The target is a BrnT family toxin from Alphaproteobacteria, possibly a single domain of it.

Target sequence: MIFEWDANKAQINLEKHGVSFELATLIFEDIDRITVKDTRHDYGEERNIILGQVVGRVLVVVTTERDTTQTIRIISARKANKREGRRYDDR

Starting nanobody, numbered sequentially along the chain: QVQLQESGGGLVQPGGSLRLSCAASGDISRFVIMGWYRQSPGKQRELVATIGKKGIIAHVYSVKGRFTISRENAKNAWYLQMNSLKPEDTGVYYCHAISFGAGFSWGQGTQVTVSS

This is the structural model for those sequences.
Amino acid sequence: MIFEWDANKAQINLEKHGVSFELATLIFEDIDRITVKDTRHDYGEERNIILGQVVGRVLVVVTTERDTTQTIRIISARKANKREGRRYDDR
Amino acid sequence: QVQLQESGGGLVQPGGSLRLSCAASGDISRFVIMGWYRQSPGKQRELVATIGKKGIIAHVYSVKGRFTISRENAKNAWYLQMNSLKPEDTGVYYCHAISFGAGFSWGQGTQVTVSS
């Protein structure tokens, strides 16, 4: 898989949420991950909201995919809240 | 605490190849991510490639088809094979690992210089 991200956003996300974008890439090792397409998408870019388990924790990872390079861009990553955690558990 | 040590850096001409090695002082089965970062002068440290505990491989687009990450559990090591090197690949390369509990381990860095 090919990943990219803005390095400044990755650092801000780590400071704010305690989740590194490197760790967020492991959400794709969860075969039971839930992916929801973001219906608020802009032109030429599709956002995915991914709920999945990483190292015993349920995370929410927001990504987009660039059609031209087949690259997954990580936009944000955080721990799931209680409601999101129950949604993952009920999958 | 596991120590990480890089080797294999050096000076190489454009189009050349290098193989970086990261040796861990302990069992790498505790790591959930093993990887390589690089830092060019005046820039932030950036991802190059990672390999997950279950074998998922991630890399940045700029190294697609040129760099290959691998690991060797029996030797407590992982590697970065760098082919078709370009001057923009010049920088300090760091091995990196994430353990359970999101603890981070970094090597000390090895210089890679791609210059004619």

All structures and effects of sequence changes described here are computed predictions, not measurements.

## Trial 1: positions 33 and 56

Should I expect I33W with I56Y to leave binding intact, or change it? The prediction is a change, much for the worse. In the starting binder, Ile33 of CDR1 rests against the target's helical Glu22 and Leu26, while Ile56 of CDR2 lies against its Met1, Phe28 and Glu29. The variant has no reliable pose. Aromatic rings may be too bulky here, though neither swap is tested alone.

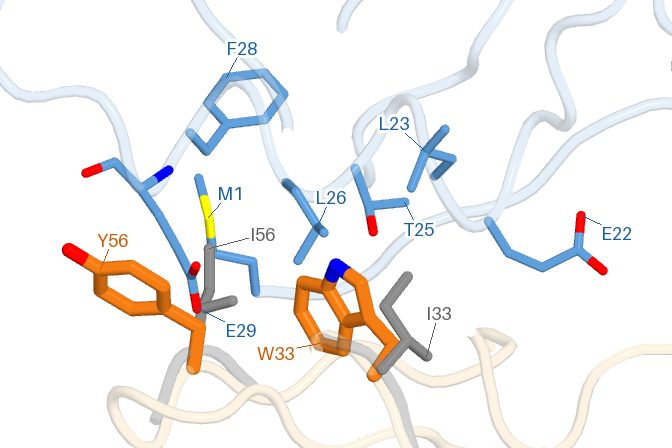
I33W and I56Y on the earlier pose near target Glu22, Leu26, Phe28 and Glu29, with old side chains gray, new ones orange and target residues blue. Dashes in these pictures mark polar contacts in a single prediction; the text counts only contacts that most of the models share.

## Trial 2: position 57

Is predicted binding preserved, improved or reduced following I57L? Reduced. The binder's Ile57, in CDR2, forms a backbone-to-backbone hydrogen bond with target Met1, and with leucine the complex becomes uncertain. Isoleucine's branching near the backbone favors an extended chain, which may help hold that bond in place.

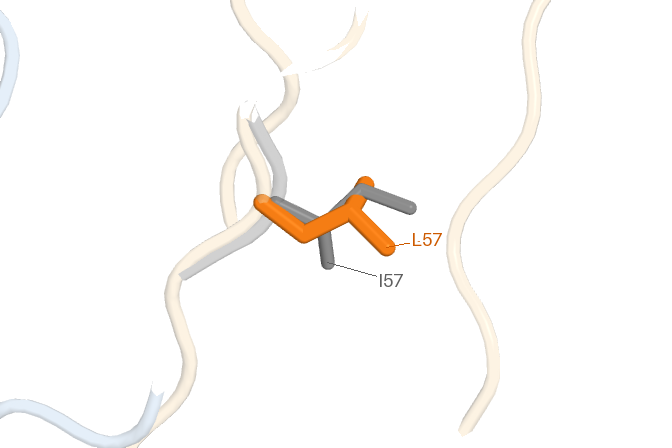
I57L on the earlier pose, with no target residue close enough to draw.

## Trial 3: positions 56 and 58

Is binding enhanced by I56R with A58L? No, it is predicted to be sharply diminished, with no dependable placement on the target. The swaps put a long, charged side chain at the binder's largely nonpolar contact at 56, and enlarge Ala58, which sits against target Phe3. Either could be responsible.

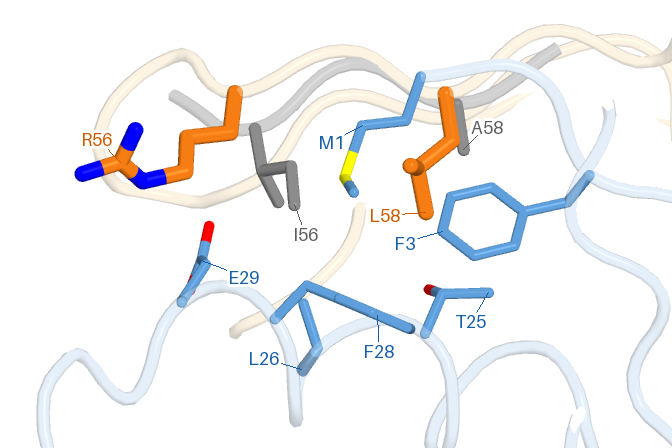
I56R and A58L on the earlier pose near target Met1, Phe3, Phe28 and Glu29.

## Trial 4: position 58

Is the A58S variant a weaker or stronger partner? Much weaker, the modelling suggests. Serine adds a hydroxyl where the binder's alanine meets the ring of target Phe3, and no convincing pose emerges. A polar group may be awkward there in this design, but that one contact hardly explains so large a drop.

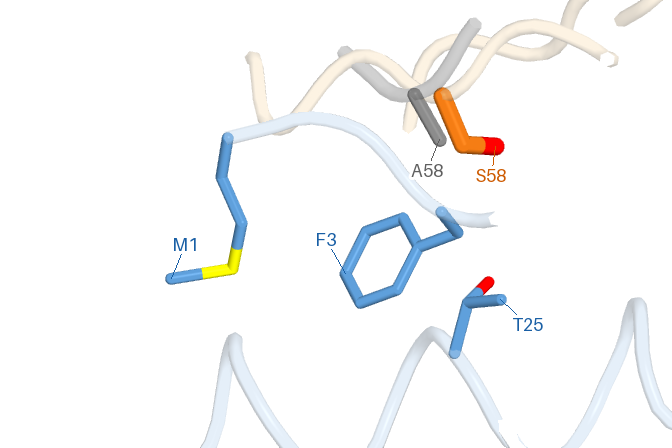
A58S beside target Met1, Phe3 and Thr25.

## Trial 5: position 54

Should I expect K54Y to preserve binding or alter it? Alter it, with a large predicted loss. The binder's Lys54, in CDR2, lies against target Glu29 and hydrogen-bonds to it through its backbone. The tyrosine variant cannot be placed with confidence, perhaps because it removes a positive charge beside that acidic residue.

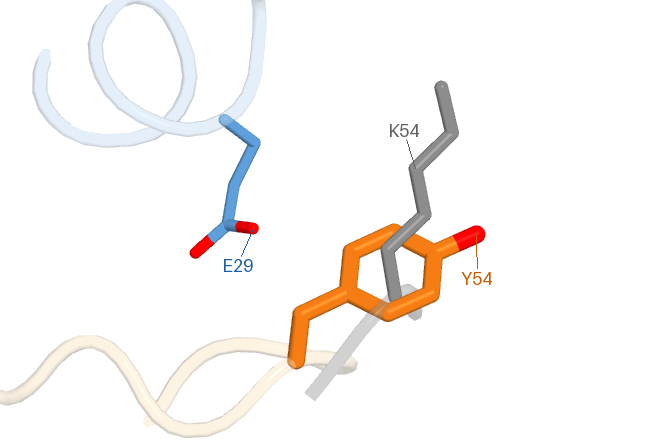
K54Y beside target Glu29.

## Trial 6: positions 55 and 101

Is computed binding preserved, improved or reduced following G55N with G101Y? Reduced, and the pose is unresolved. The binder's Gly55 in CDR2 only grazes target Glu29, and Gly101 in CDR3 has no consistent contact. Glycine permits backbone turns that other residues resist, so the cost may lie in the shape of either loop.

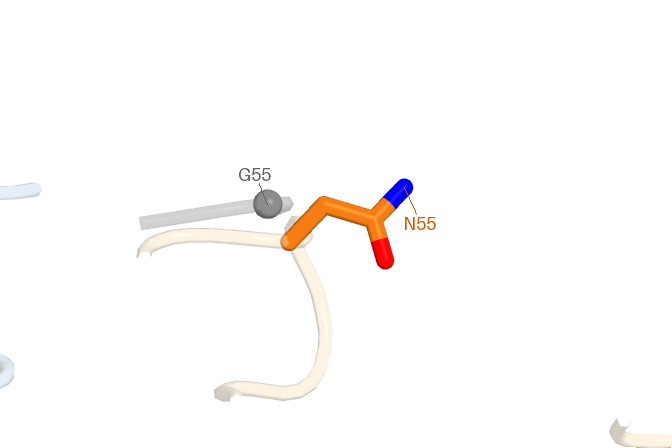
G55N, with no target residue near enough to show.

## Trial 7: positions 52 and 104

Is binding enhanced by G52S with F104T? Yes, enhanced in the prediction, and this variant becomes the incumbent, the best design so far. In CDR2, Gly52 merely brushes target Leu26 and Glu29, whereas Ser52 hydrogen-bonds to Glu29. In CDR3, Thr104 gives up the contact Phe104 has with target Ser20.

The pose also shifts. The binder's framework Gln44 gains a hydrogen bond to target Gln11, and its Leu47 and Thr50 meet Glu22. Meanwhile binder Val32 leaves target Val55, and the backbone bonds from Ile56 to Glu29 and Ile57 to Met1 disappear. A hydroxyl suits Glu29's carboxylate, but the gain belongs to the pair of swaps.

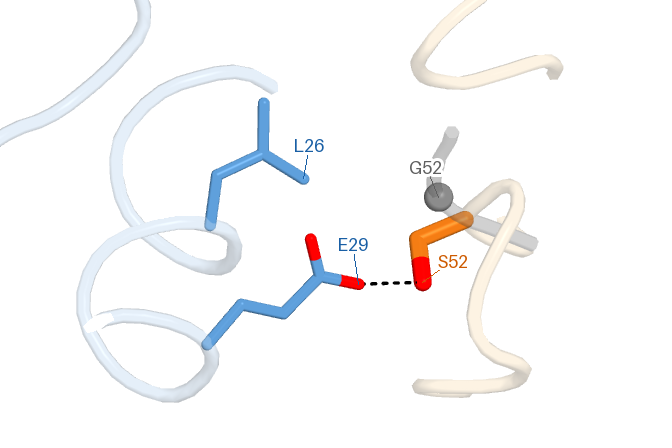
G52S beside target Leu26 and Glu29.

## Trial 8: positions 33 and 100

Does I33L with F100H make a weaker or stronger partner? Weaker than the incumbent, by prediction. The binder's Leu33 touches target Glu22 and Leu26 just as isoleucine does, and His100 in CDR3, like phenylalanine, only skims target Val55. Histidine is more polar, but the contacts do not account for the decline.

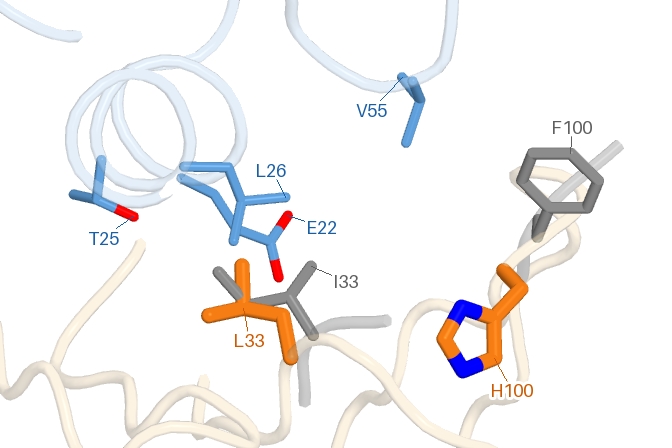
I33L and F100H near target Glu22, Leu26 and Val55.

## Trial 9: positions 52 and 58

Should I expect S52G with A58I to leave binding intact? No, the computed change is much for the worse, and no trustworthy pose remains. The binder loses the hydroxyl that bonds to target Glu29, while a branched side chain replaces the alanine tucked against target Phe3 and Trp5. The lost bond, crowding or both could matter.

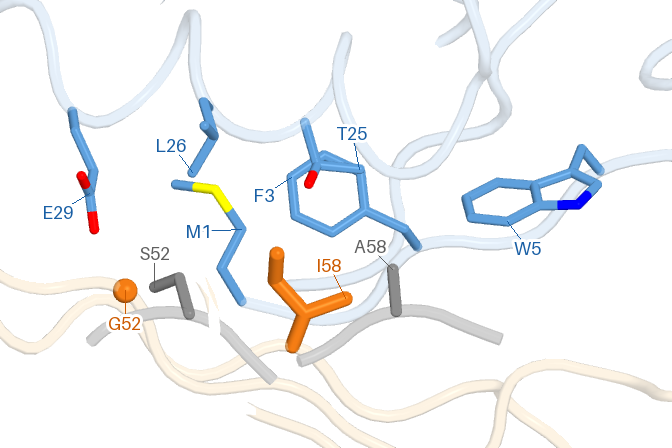
S52G and A58I near target Phe3, Trp5 and Glu29.

## Trial 10: position 56

Is modelled binding preserved, improved or reduced following I56M? Improved, so Met56 joins Ser52 and Thr104 in the incumbent. Where the binder's isoleucine touches target Phe3, Phe28 and Glu29, methionine lies along the helix at Thr25, Leu26 and Glu29. Its flexible, unbranched, nonpolar chain plausibly fits that surface better.

The binder moves again: Val32 regains target Val55, Ile33 reaches Leu23, and Gln44 bonds to Asn8 instead of Gln11. Its Leu47 and Thr50 let go of target Glu22.

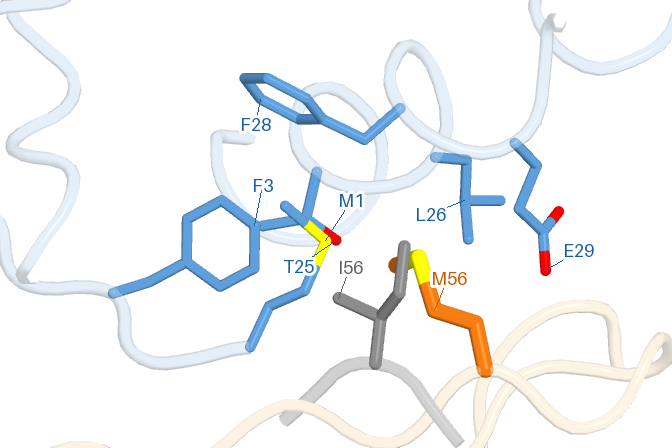
I56M among target Phe3, Thr25, Leu26, Phe28 and Glu29.

## Trial 11: positions 33 and 52

Is binding enhanced by I33V with S52R? No, it is expected to be greatly diminished, and the binder finds no settled position. Valine shortens the side chain covering target Glu22, Leu23 and Leu26. Arginine complements target Glu29 in charge, but may be too long for a bond that serine makes at close range. The two effects cannot be separated.

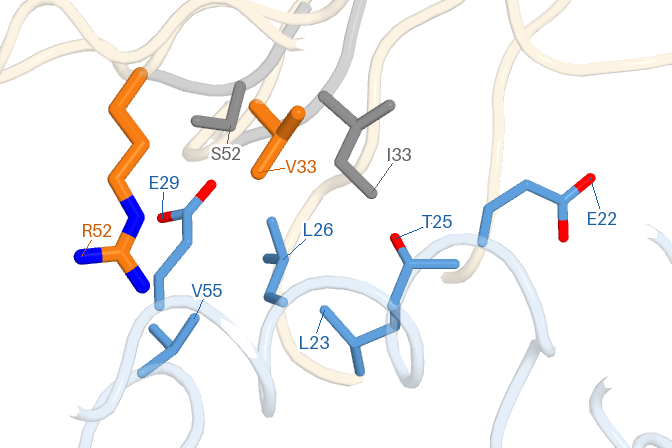
I33V and S52R near target Glu22, Leu23, Leu26 and Glu29.

## Trial 12: position 58

Is A58S, made on the present incumbent, a weaker or stronger partner? Neither, the prediction suggests, and alanine stays. The binder's Ser58 rests on target Phe3 just as alanine does. Since the same swap is very costly in trial 4, tolerance apparently depends on the rest of the design, which now includes Ser52, Met56 and Thr104.

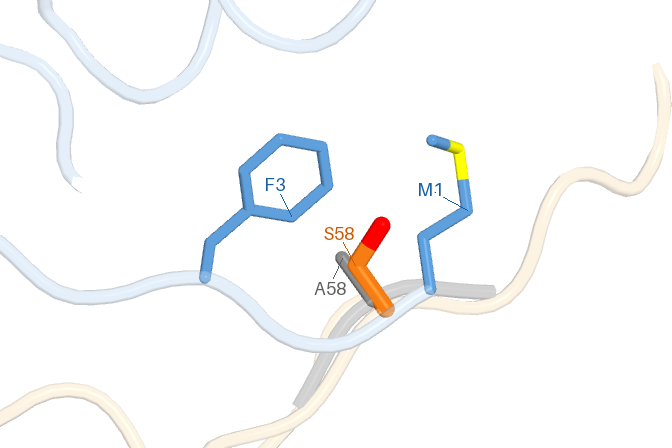
A58S beside target Met1 and Phe3.

## Trial 13: positions 33 and 102

Should I expect I33L with A102Y to leave binding intact, or change it? Change it, for the better in the model, and both swaps enter the incumbent. In CDR3, Ala102 has no lasting contact, but Tyr102 lies against target Leu23 and Arg57 and hydrogen-bonds to the backbone of Val54. The binder's Leu33 keeps target Glu22 while losing Leu23 and Leu26. Tyrosine, offering both a ring and a hydroxyl, seems the likelier source of the gain, though it is not tested alone.

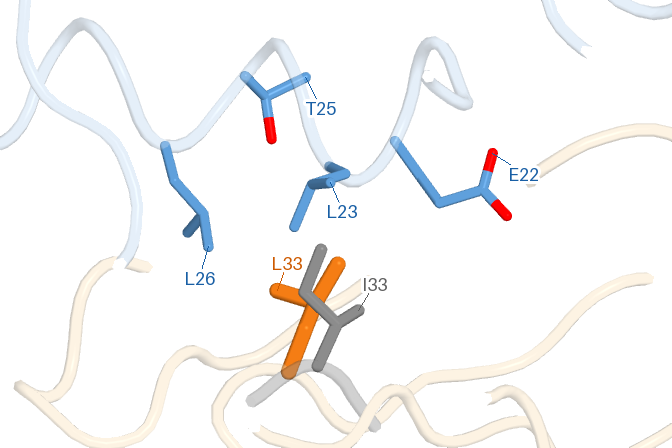
I33L beside target Glu22, Leu23, Thr25 and Leu26.

## Trial 14: position 101

Is predicted binding preserved, improved or reduced following G101S? Reduced. Neither residue holds a contact with the target, yet the binder's Tyr102 loses its packing on target Leu23, and its Tyr37 and Ile98 lose theirs on Glu22. Binder Met56 does pick up target Phe28. Glycine may let CDR3 bend into position, which would also fit trial 6.

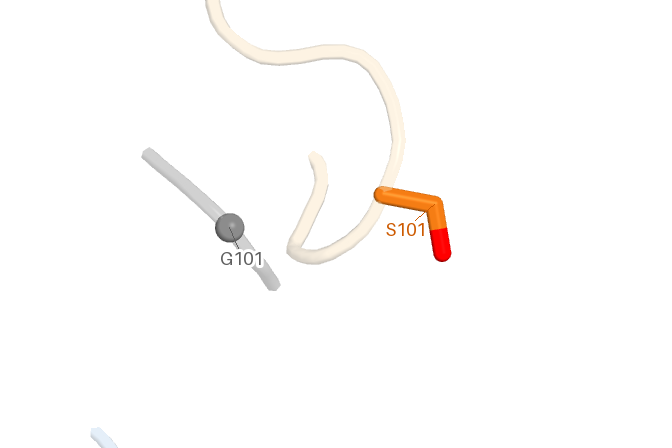
G101S with the old binder laid onto the new pose, and no target residue close enough to draw.

## Trial 15: positions 58 and 103

Is binding enhanced by A58S with G103R? No, it is computed to be essentially unaltered, and the incumbent stands. The binder's Ser58 keeps the contact with target Phe3, and Arg103 in CDR3, like glycine, finds no regular partner. Binder Met56 slips off target Thr25 at no evident cost.

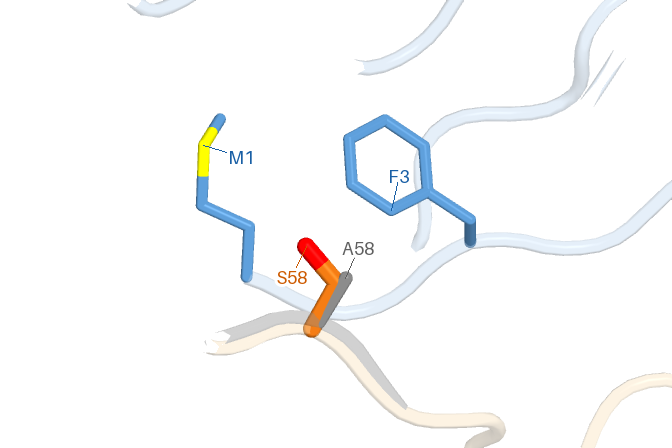
A58S next to target Met1 and Phe3.

## Trial 16: position 56

Is the M56Q variant a weaker or stronger partner? Far weaker, it appears from the prediction, which yields no credible pose. Glutamine is close to methionine in length, but brings a polar amide to the binder's contact with target Thr25, Leu26 and Glu29. This single swap suggests that nonpolar character matters here as well as reach.

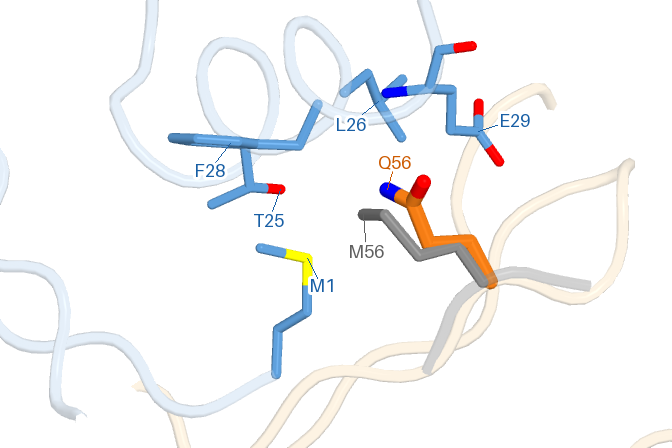
M56Q on the earlier pose near target Thr25, Leu26 and Glu29.

## Trial 17: positions 98 and 100

Should I expect I98V with F100I to leave binding intact, or change it? Leave it about intact, by computation, so neither CDR3 swap is kept. The binder's shorter Val98 scarcely reaches target Glu22 and Leu23, which Ile98 presses against. Its Ile100 meets target Val55 as phenylalanine does, suggesting that this contact does not require a ring.

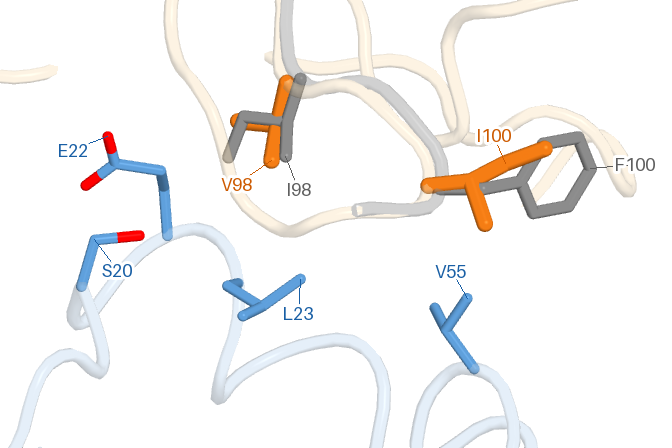
I98V and F100I near target Ser20, Glu22, Leu23 and Val55.

## Trial 18: positions 56 and 98

Is modelled binding preserved, improved or reduced following M56N with I98M? Greatly reduced. The binder's Asn56 abandons target Thr25 and Leu26, instead touching Met1 and hydrogen-bonding to its backbone and to Glu29. Binder Met98 keeps target Leu23 but loses Glu22.

In the shifted pose, the binder's Gln44 trades target Ala7 and Asn8 for Gln11, Leu47 meets Glu22, Ile57 pairs with Phe3's backbone, and Val32 leaves Val55. The new hydrogen bonds apparently fail to repay the lost packing, though either swap may contribute.

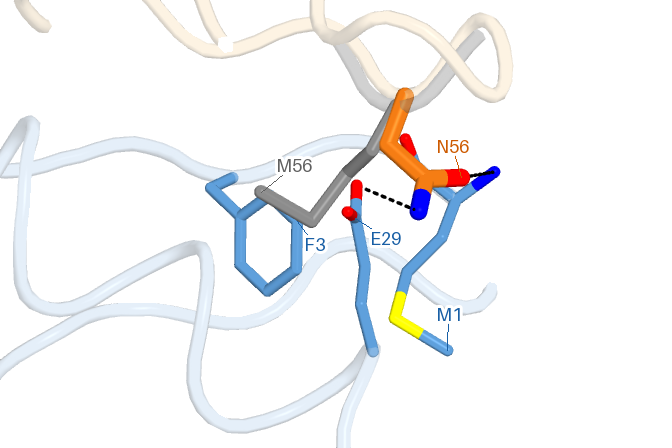
M56N near target Met1, Phe3 and Glu29, with the old binder laid onto the new pose.

## The resulting design

The best design overall is the incumbent from trial 13, carrying I33L, G52S, I56M, A102Y and F104T. It is predicted to bind far better than the starting nanobody, with moderate confidence in its interface.

Final sequence: QVQLQESGGGLVQPGGSLRLSCAASGDISRFVLMGWYRQSPGKQRELVATISKKGMIAHVYSVKGRFTISRENAKNAWYLQMNSLKPEDTGVYYCHAISFGYGTSWGQGTQVTVSS

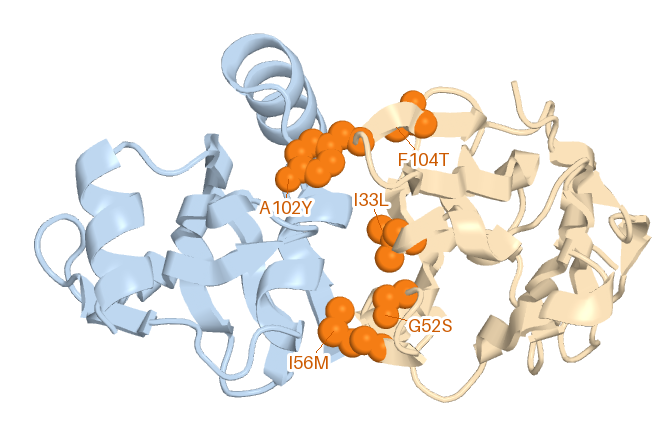
The final complex, with the target pale blue, the binder pale orange and side chains that differ from the start as orange spheres.

## What the target wants

The predictions favor a binder that pairs with the target's first strand and covers the helix from Glu22 to Glu29. Along the strand, binder Ile57 and His59 make backbone bonds to Met1 and Phe3, and Tyr61 and Lys64 rest on Ile2. Position 58, against Phe3, is best kept small, with alanine safer than serine.

At target Glu29, the favored binder has a short hydrogen-bond donor at 52, lysine at 54 and a flexible, nonpolar methionine at 56 that also covers Thr25 and Leu26. Target Glu22 takes hydrogen bonds from binder Tyr37 and His96, with aliphatic packing from positions 33 and 98. In CDR3, a nonpolar residue at 100 meets target Val55, glycine is preferred at 101, and tyrosine at 102 reaches target Leu23, Val54 and Arg57.

The predictions argue against tyrosine at binder position 54, leucine at 57 and polar side chains at 56. Bulky residues at 33, 52, 56 and 58 also look risky, although that evidence comes only from paired swaps.